The site on the CRISPR-associated protein Csx16 posed a problem of mixed chemistry. An antibody had to cover aliphatic and aromatic side chains on strands and loops while accommodating acidic groups, lysines and exposed backbone close by, all of which are costly to bury without a polar partner.

Target sequence: MTTWFVSRHIGAIEWIKQQPIHIDRFVEHLNVANIQADDIVIGTLPIHLAAEVCQKGAKFYFLSVNVARYQRGTELTCEQLVEQGCSLQPFYIEKL

Starting antibody Fv: VH: QITLKESGPTLVKPTQTLTLTCTFSGFSLNTSVVGVSWIRQPPGKALEWLASINGKDEKYYNPSLKSRLTVTKDTSKNQVVLTMTNMDPVDTATYYCARRHRHRLDYWGQGTLVTVSS VL: DIQMTQSPSSLSTSVGDRVTITCRASQDVLAFLAWYQQKPGKAPKLLIYDATSLESGVASRFSGSGSGTDFTFTISSLQPEDVATYFCQQYVGYPETFGQGTKLEIK

A model of the two together, with the target as the first chain:
Amino acid sequence: MTTWFVSRHIGAIEWIKQQPIHIDRFVEHLNVANIQADDIVIGTLPIHLAAEVCQKGAKFYFLSVNVARYQRGTELTCEQLVEQGCSLQPFYIEKL
Amino acid sequence: QITLKESGPTLVKPTQTLTLTCTFSGFSLNTSVVGVSWIRQPPGKALEWLASINGKDEKYYNPSLKSRLTVTKDTSKNQVVLTMTNMDPVDTATYYCARRHRHRLDYWGQGTLVTVSS
Amino acid sequence: DIQMTQSPSSLSTSVGDRVTITCRASQDVLAFLAWYQQKPGKAPKLLIYDATSLESGVASRFSGSGSGTDFTFTISSLQPEDVATYFCQQYVGYPETFGQGTKLEIK
């Protein structure tokens, strides 16, 4: 079983490394072909990729960031993520 | 209506092999997100997960018991079979099968007590 | 293996009381934790999944909270039919492990 962190966001990568969570693989883009049942995928994904992850029997743990409206479209630092609130939430996503 | 039912011997002698069958209905065992798990509970003690199998035939075993366990399925019969070798009196427990759906055990069989004694 | 430790081991209280049971994981289980109810002679019943989500058909007096290593299960107002053993289970990884249980009784 492999725990993946998916992000291109340097602040997010630094933030997750400060958490008491073991990460086996850091990737900028997830190749769903590499995901096996009961793997854990943490971070952000397009909805259709998150659904494919769940369909393979893996767990999806979404990185949720409380972003102020004036910050949209900018890359947040690790310090900003800590200050504004950043959480991990489990999701199950299924195509209908 | 989702149901599961365990069947097999209730008395086994030490060193013998236990074979339990889980017969289920009301769901299909055909994807990685649906599975059947085997769990046991010694009298008055904590539950212990034994093995799981999903609809894509992926199998998972408790590492402490892996050399003694085999789980298989027959989806045409809606059955999952657990085999446990070299039974010992410490293996006396109620054995459950349960549906594993989205990683949790949402429906359980009634359980079957298996006693291991001479 | 991830050890799950429940507290208390047993609890005796009155109908209408608030009941709180805790579960501590020896490692981070994120939110992949469930709570089960088991009545004597019966199979376990799933009540709470993903730490906080109420299983369909389960009474709203049951709730769960926490993440990481510390989790709490609450019955807001104890009913007579809630006499049972309650236990947590982590499913972050294999082997999936259970707490030893908390036996709940009515005075």

Binder residues carry the prefix H: or L: for the heavy or light chain, target residues have none, and numbering is sequential along each chain. All structures and binding outcomes here were computed, and none rests on a measured affinity. Each step was made on the best design so far and compared with it.

## Step 1: L:L30I

The mutation L:L30I, in CDR-L1, was predicted to impair binding severely. The leucine had rested against I21 and Y61, whereas the isoleucine variant could not be placed reliably on the target. Since the two side chains are isomers, the position of the branch probably mattered. Leucine was retained.

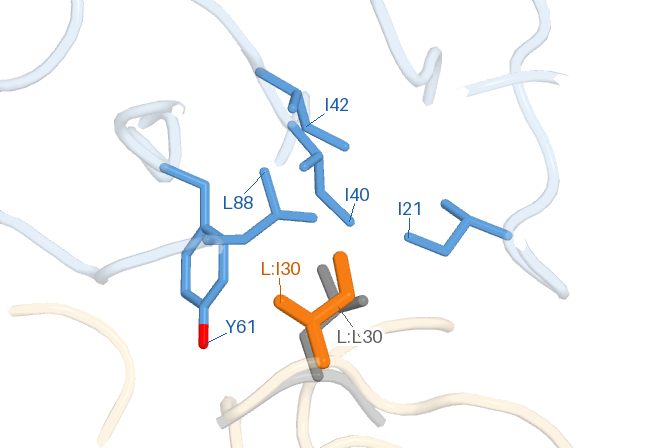
L:L30I near I21, I40 and Y61, with the old side chain in gray, the new one in orange and target residues in blue. Only one of the repeated predictions is pictured each time, with dashes for its possible hydrogen bonds; a bond that most other predictions lack is treated as absent in the text.

## Step 2: H:Y60R

With H:Y60R in CDR-H2, predicted affinity rose sharply. The tyrosine had only grazed A37 and D38, but arginine formed a hydrogen bond to the A37 backbone and a salt bridge with D38. Elsewhere, L:L30 gained contact with I40. A long, cationic hydrogen-bond donor apparently suited this acidic loop, and the mutation was carried forward.

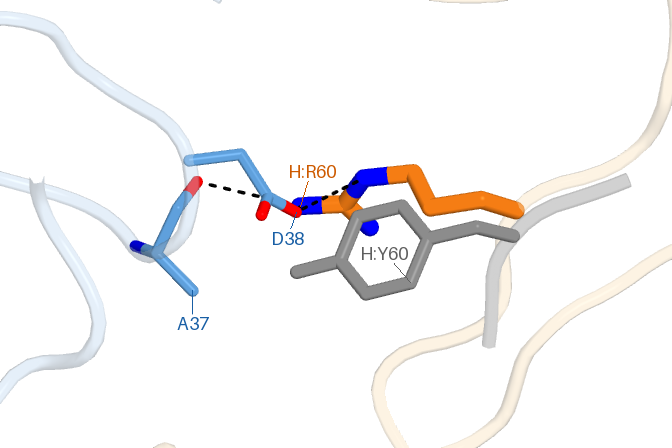
H:Y60R beside target residues A37 and D38.

## Step 3: H:H103P

The CDR-H3 variant H:H103P came out far behind in the prediction. Histidine had lain along G57, A58 and K59 and made a hydrogen bond to the A58 backbone, while proline kept only the K59 contact. Proline cannot donate a hydrogen bond and also constrains its own loop, and either property could have contributed. Histidine stayed.

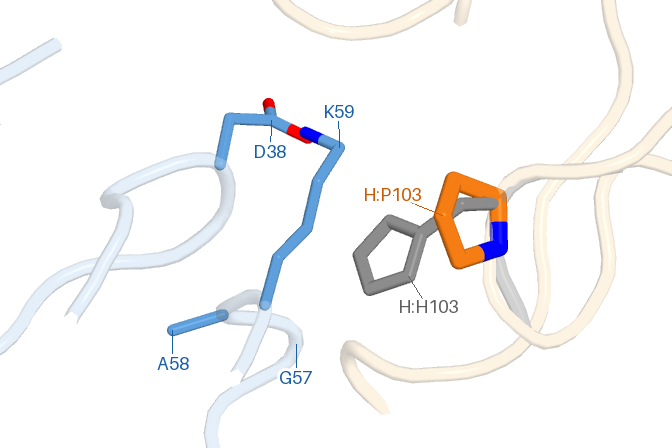
H:H103P with target residues G57, A58 and K59.

## Step 4: H:R100K and H:R102D

Together, H:R100K and H:R102D in CDR-H3 were expected to give a weaker binder. H:R100 had formed a salt bridge with D38, despite lying near the positive K59, and lysine scarcely reached that aspartate. H:D102 still met Y92 but lost the arginine's salt bridge to E94. H:H103 also exchanged its packing on G57 and A58 for a hydrogen bond to the G57 backbone. The lost ion pairs were a plausible cause, though their shares could not be separated. Neither mutation was kept.

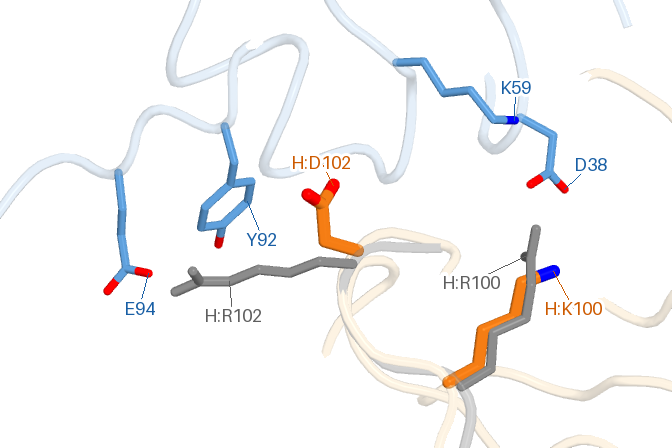
H:R100K and H:R102D among target residues D38, K59, Y92 and E94.

## Step 5: H:V33T and L:A31M

Predicted affinity fell when H:V33T in CDR-H1 was combined with L:A31M in CDR-L1. Threonine touched Q55 as valine had. Methionine kept the alanine's contact with P90 but not with Y61, and neighbouring L:L30 lost I40. Either added bulk in the light chain or added polarity in the heavy chain could have been responsible. Both mutations were discarded.

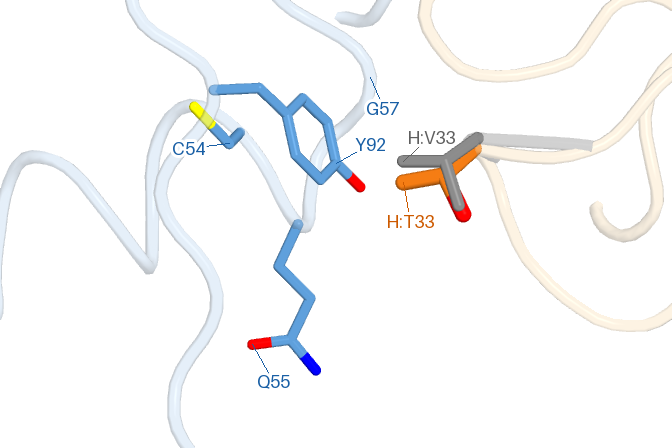
H:V33T near target residues Q55 and Y92.

## Step 6: H:E58F

The design carrying H:E58F in CDR-H2 was predicted to bind much worse. Glutamate had made only glancing contact with A37, and phenylalanine left no dependable model of the complex. So slight an original contact did not explain so large a loss. The mutation was dropped.

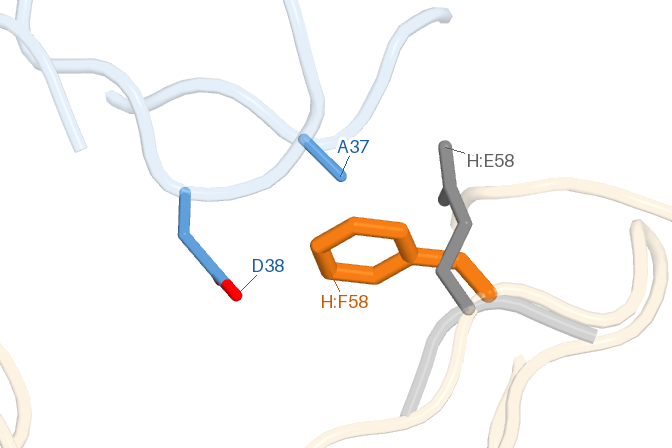
H:E58F beside target residues A37 and D38.

## Step 7: L:L30D

L:L30D brought a steep fall in predicted affinity. Leucine had been nestled against I21, I40 and Y61, and with aspartate the binding geometry became uncertain. A short, charged side chain would be a poor partner for this nonpolar patch, although step 1 suggested that hydrophobicity alone was insufficient. Leucine again remained.

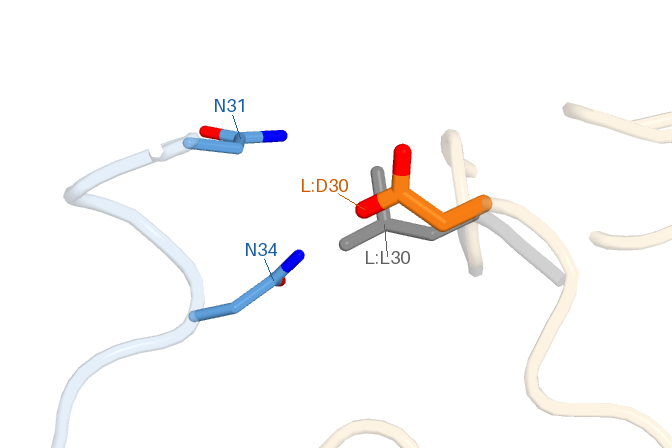
L:L30D, with the old binder laid onto the new pose and target residues N31 and N34 drawn.

## Step 8: H:E58D and L:V92T

The pairing of H:E58D with L:V92T, in CDR-L3, came out ahead in the prediction. Aspartate settled against A37, which glutamate had merely brushed. Threonine, like valine, stayed at the fringe of M1 and I40, but lost a faint contact with K59. Elsewhere, H:H103 gained a hydrogen bond to the G57 backbone and L:Y94 met M1. Neither mutation could be credited alone, and both entered the best design so far.

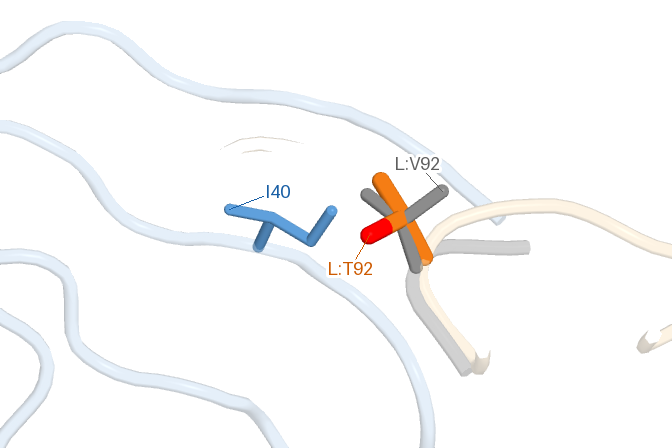
L:V92T near target residue I40.

## Step 9: L:Y94F

L:Y94F, also in CDR-L3, was predicted to improve binding. Tyrosine had contacted M1 and D38 and formed a hydrogen bond to the latter, whereas phenylalanine simply lay against D38. These contacts did not account for the gain. Possibly the hydroxyl cost more to desolvate than it returned beside an aspartate already paired with two arginines. The mutation was adopted.

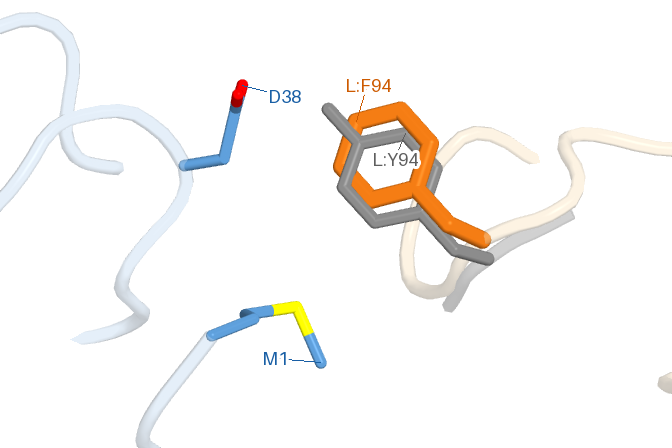
L:Y94F with target residues M1 and D38.

## Step 10: H:H103E and L:F32L

A far weaker binder was expected from H:H103E combined with L:F32L in CDR-L1. Histidine had hydrogen-bonded to the G57 backbone and touched G57 and K59, while phenylalanine had spanned I40, K59, Y61 and P90. The double mutant had no trustworthy placement on the target. The loss of either ring, or the new charge, might have been responsible, and both original residues stayed.

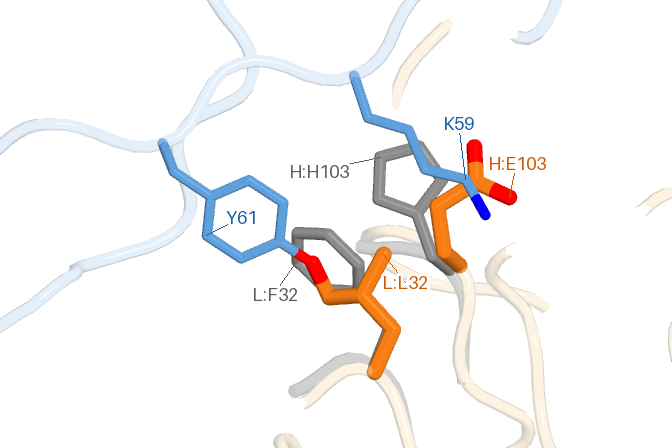
H:H103E and L:F32L near target residues K59 and Y61, with the old binder laid onto the new pose.

## Step 11: H:S32Y

H:S32Y in CDR-H1 left predicted affinity essentially unchanged. Tyrosine leaned on K56 as serine had, although H:V33 lost contact with Y92. The position seemed to have room for a ring without rewarding it, and serine was kept.

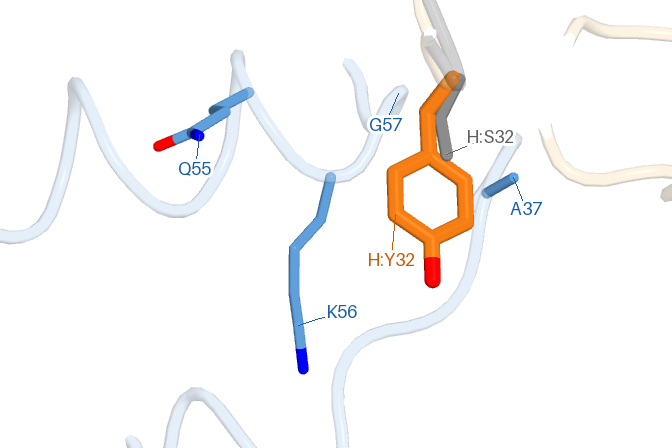
H:S32Y near target residues Q55, K56 and G57.

## Step 12: H:S32A

The H:S32A variant came out about level in the prediction. Alanine preserved the contact with K56, which suggested that the serine hydroxyl contributed little. The best design so far was unchanged.

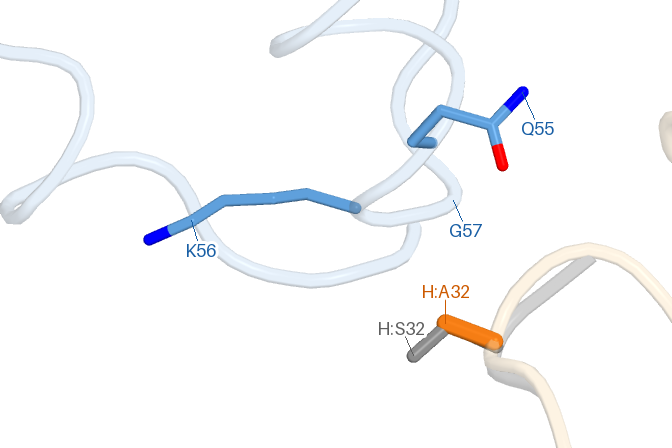
H:S32A beside target residues Q55, K56 and G57.

## Step 13: H:R102S and L:A31L

Combining H:R102S with L:A31L was predicted to impair binding greatly. The arginine, by now modelled without its E94 salt bridge, had rested on Y92, which serine hardly reached. Leucine retained the alanine's contacts with Y61 and P90 and added a hydrogen bond from its own backbone to Y61. Lost coverage of Y92 or crowding by leucine may have outweighed that bond, but neither was tested alone. The pair was rejected.

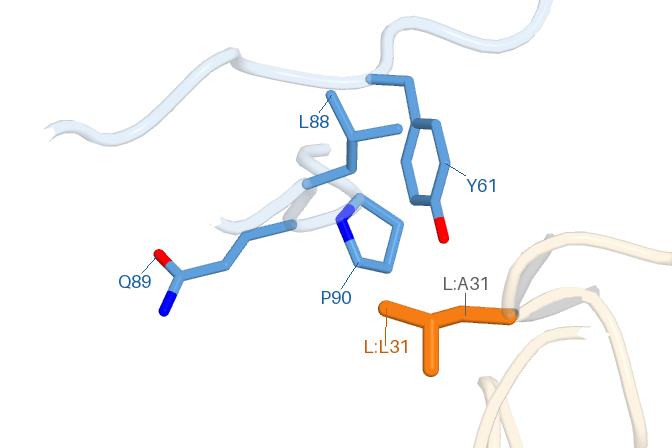
L:A31L among target residues Y61, L88, Q89 and P90.

## Step 14: H:V33I

With H:V33I, the design was predicted to bind about as well as before. Valine had touched Q55 and Y92, and isoleucine kept only Q55, while H:D58 regained a contact with A37 that had lapsed. These small shifts may have offset each other or mattered little. Valine remained.

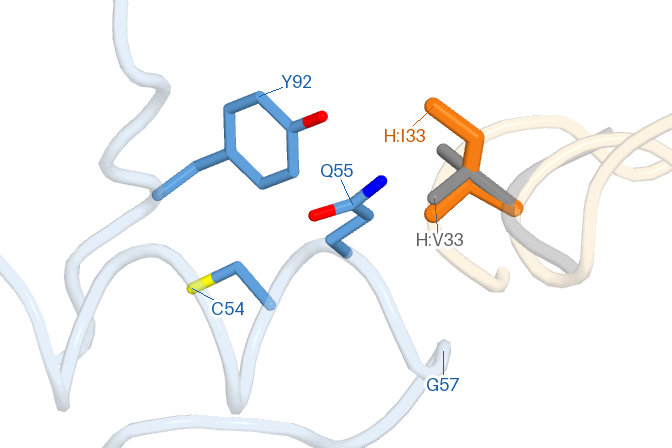
H:V33I near target residues Q55 and Y92.

## Step 15: L:F32W

L:F32W made no appreciable difference to predicted affinity. Tryptophan covered I40, K59, Y61 and P90, as phenylalanine had, and also reached F60. H:D58 met A37 and L:F94 met M1, but L:L30 lost I40, and the H:H103 hydrogen bond moved from the backbone of G57 to that of A58. The larger ring appeared to be accommodated without net benefit and was not carried forward.

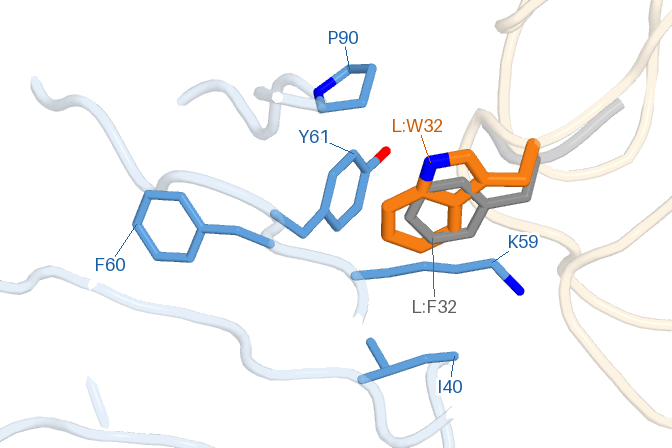
L:F32W against target residues I40, K59, F60, Y61 and P90.

## The resulting design and its interface

The best design overall came from step 9. It carried H:E58D, H:Y60R, L:V92T and L:Y94F and was predicted to bind far better than the start.

Final sequence: VH: QITLKESGPTLVKPTQTLTLTCTFSGFSLNTSVVGVSWIRQPPGKALEWLASINGKDDKRYNPSLKSRLTVTKDTSKNQVVLTMTNMDPVDTATYYCARRHRHRLDYWGQGTLVTVSS VL: DIQMTQSPSSLSTSVGDRVTITCRASQDVLAFLAWYQQKPGKAPKLLIYDATSLESGVASRFSGSGSGTDFTFTISSLQPEDVATYFCQQYTGFPETFGQGTKLEIK

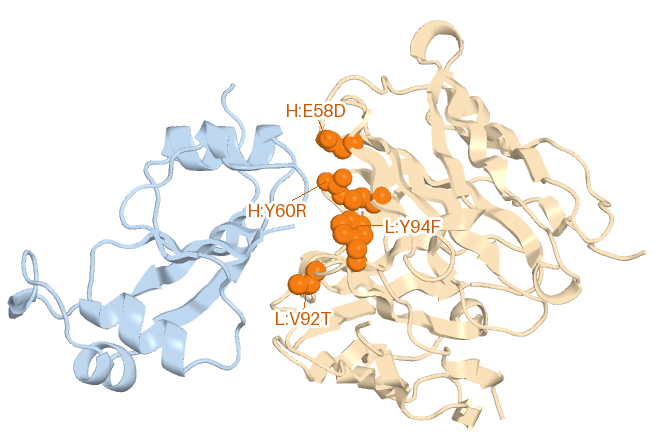
The final complex, with the target in pale blue, the binder in pale orange and side chains that differ from the start as orange spheres.

On the polar side of the site, the predictions favored arginines at H:60 and H:100 to pair with D38, the clearest evidence being for H:60. Beside that aspartate, phenylalanine was preferred to tyrosine at L:94. Histidine at H:103 supplied a hydrogen bond to the backbone at G57 or A58, and arginine at H:102 covered Y92. Aspartate at H:58 and threonine at L:92 were favored as a pair.

On the nonpolar side, the predictions favored leucine at L:30 against I21, I40 and Y61, and an aromatic ring at L:32 across I40, K59, Y61 and P90. Alanine at L:31 seemed preferable to larger residues, although these appeared only in double mutants. H:32 tolerated both small and large side chains, and H:33 accepted valine or isoleucine. The predictions argued against isoleucine or aspartate at L:30, proline at H:103, phenylalanine at H:58 and, less certainly, replacing the CDR-H3 arginines at H:100 and H:102.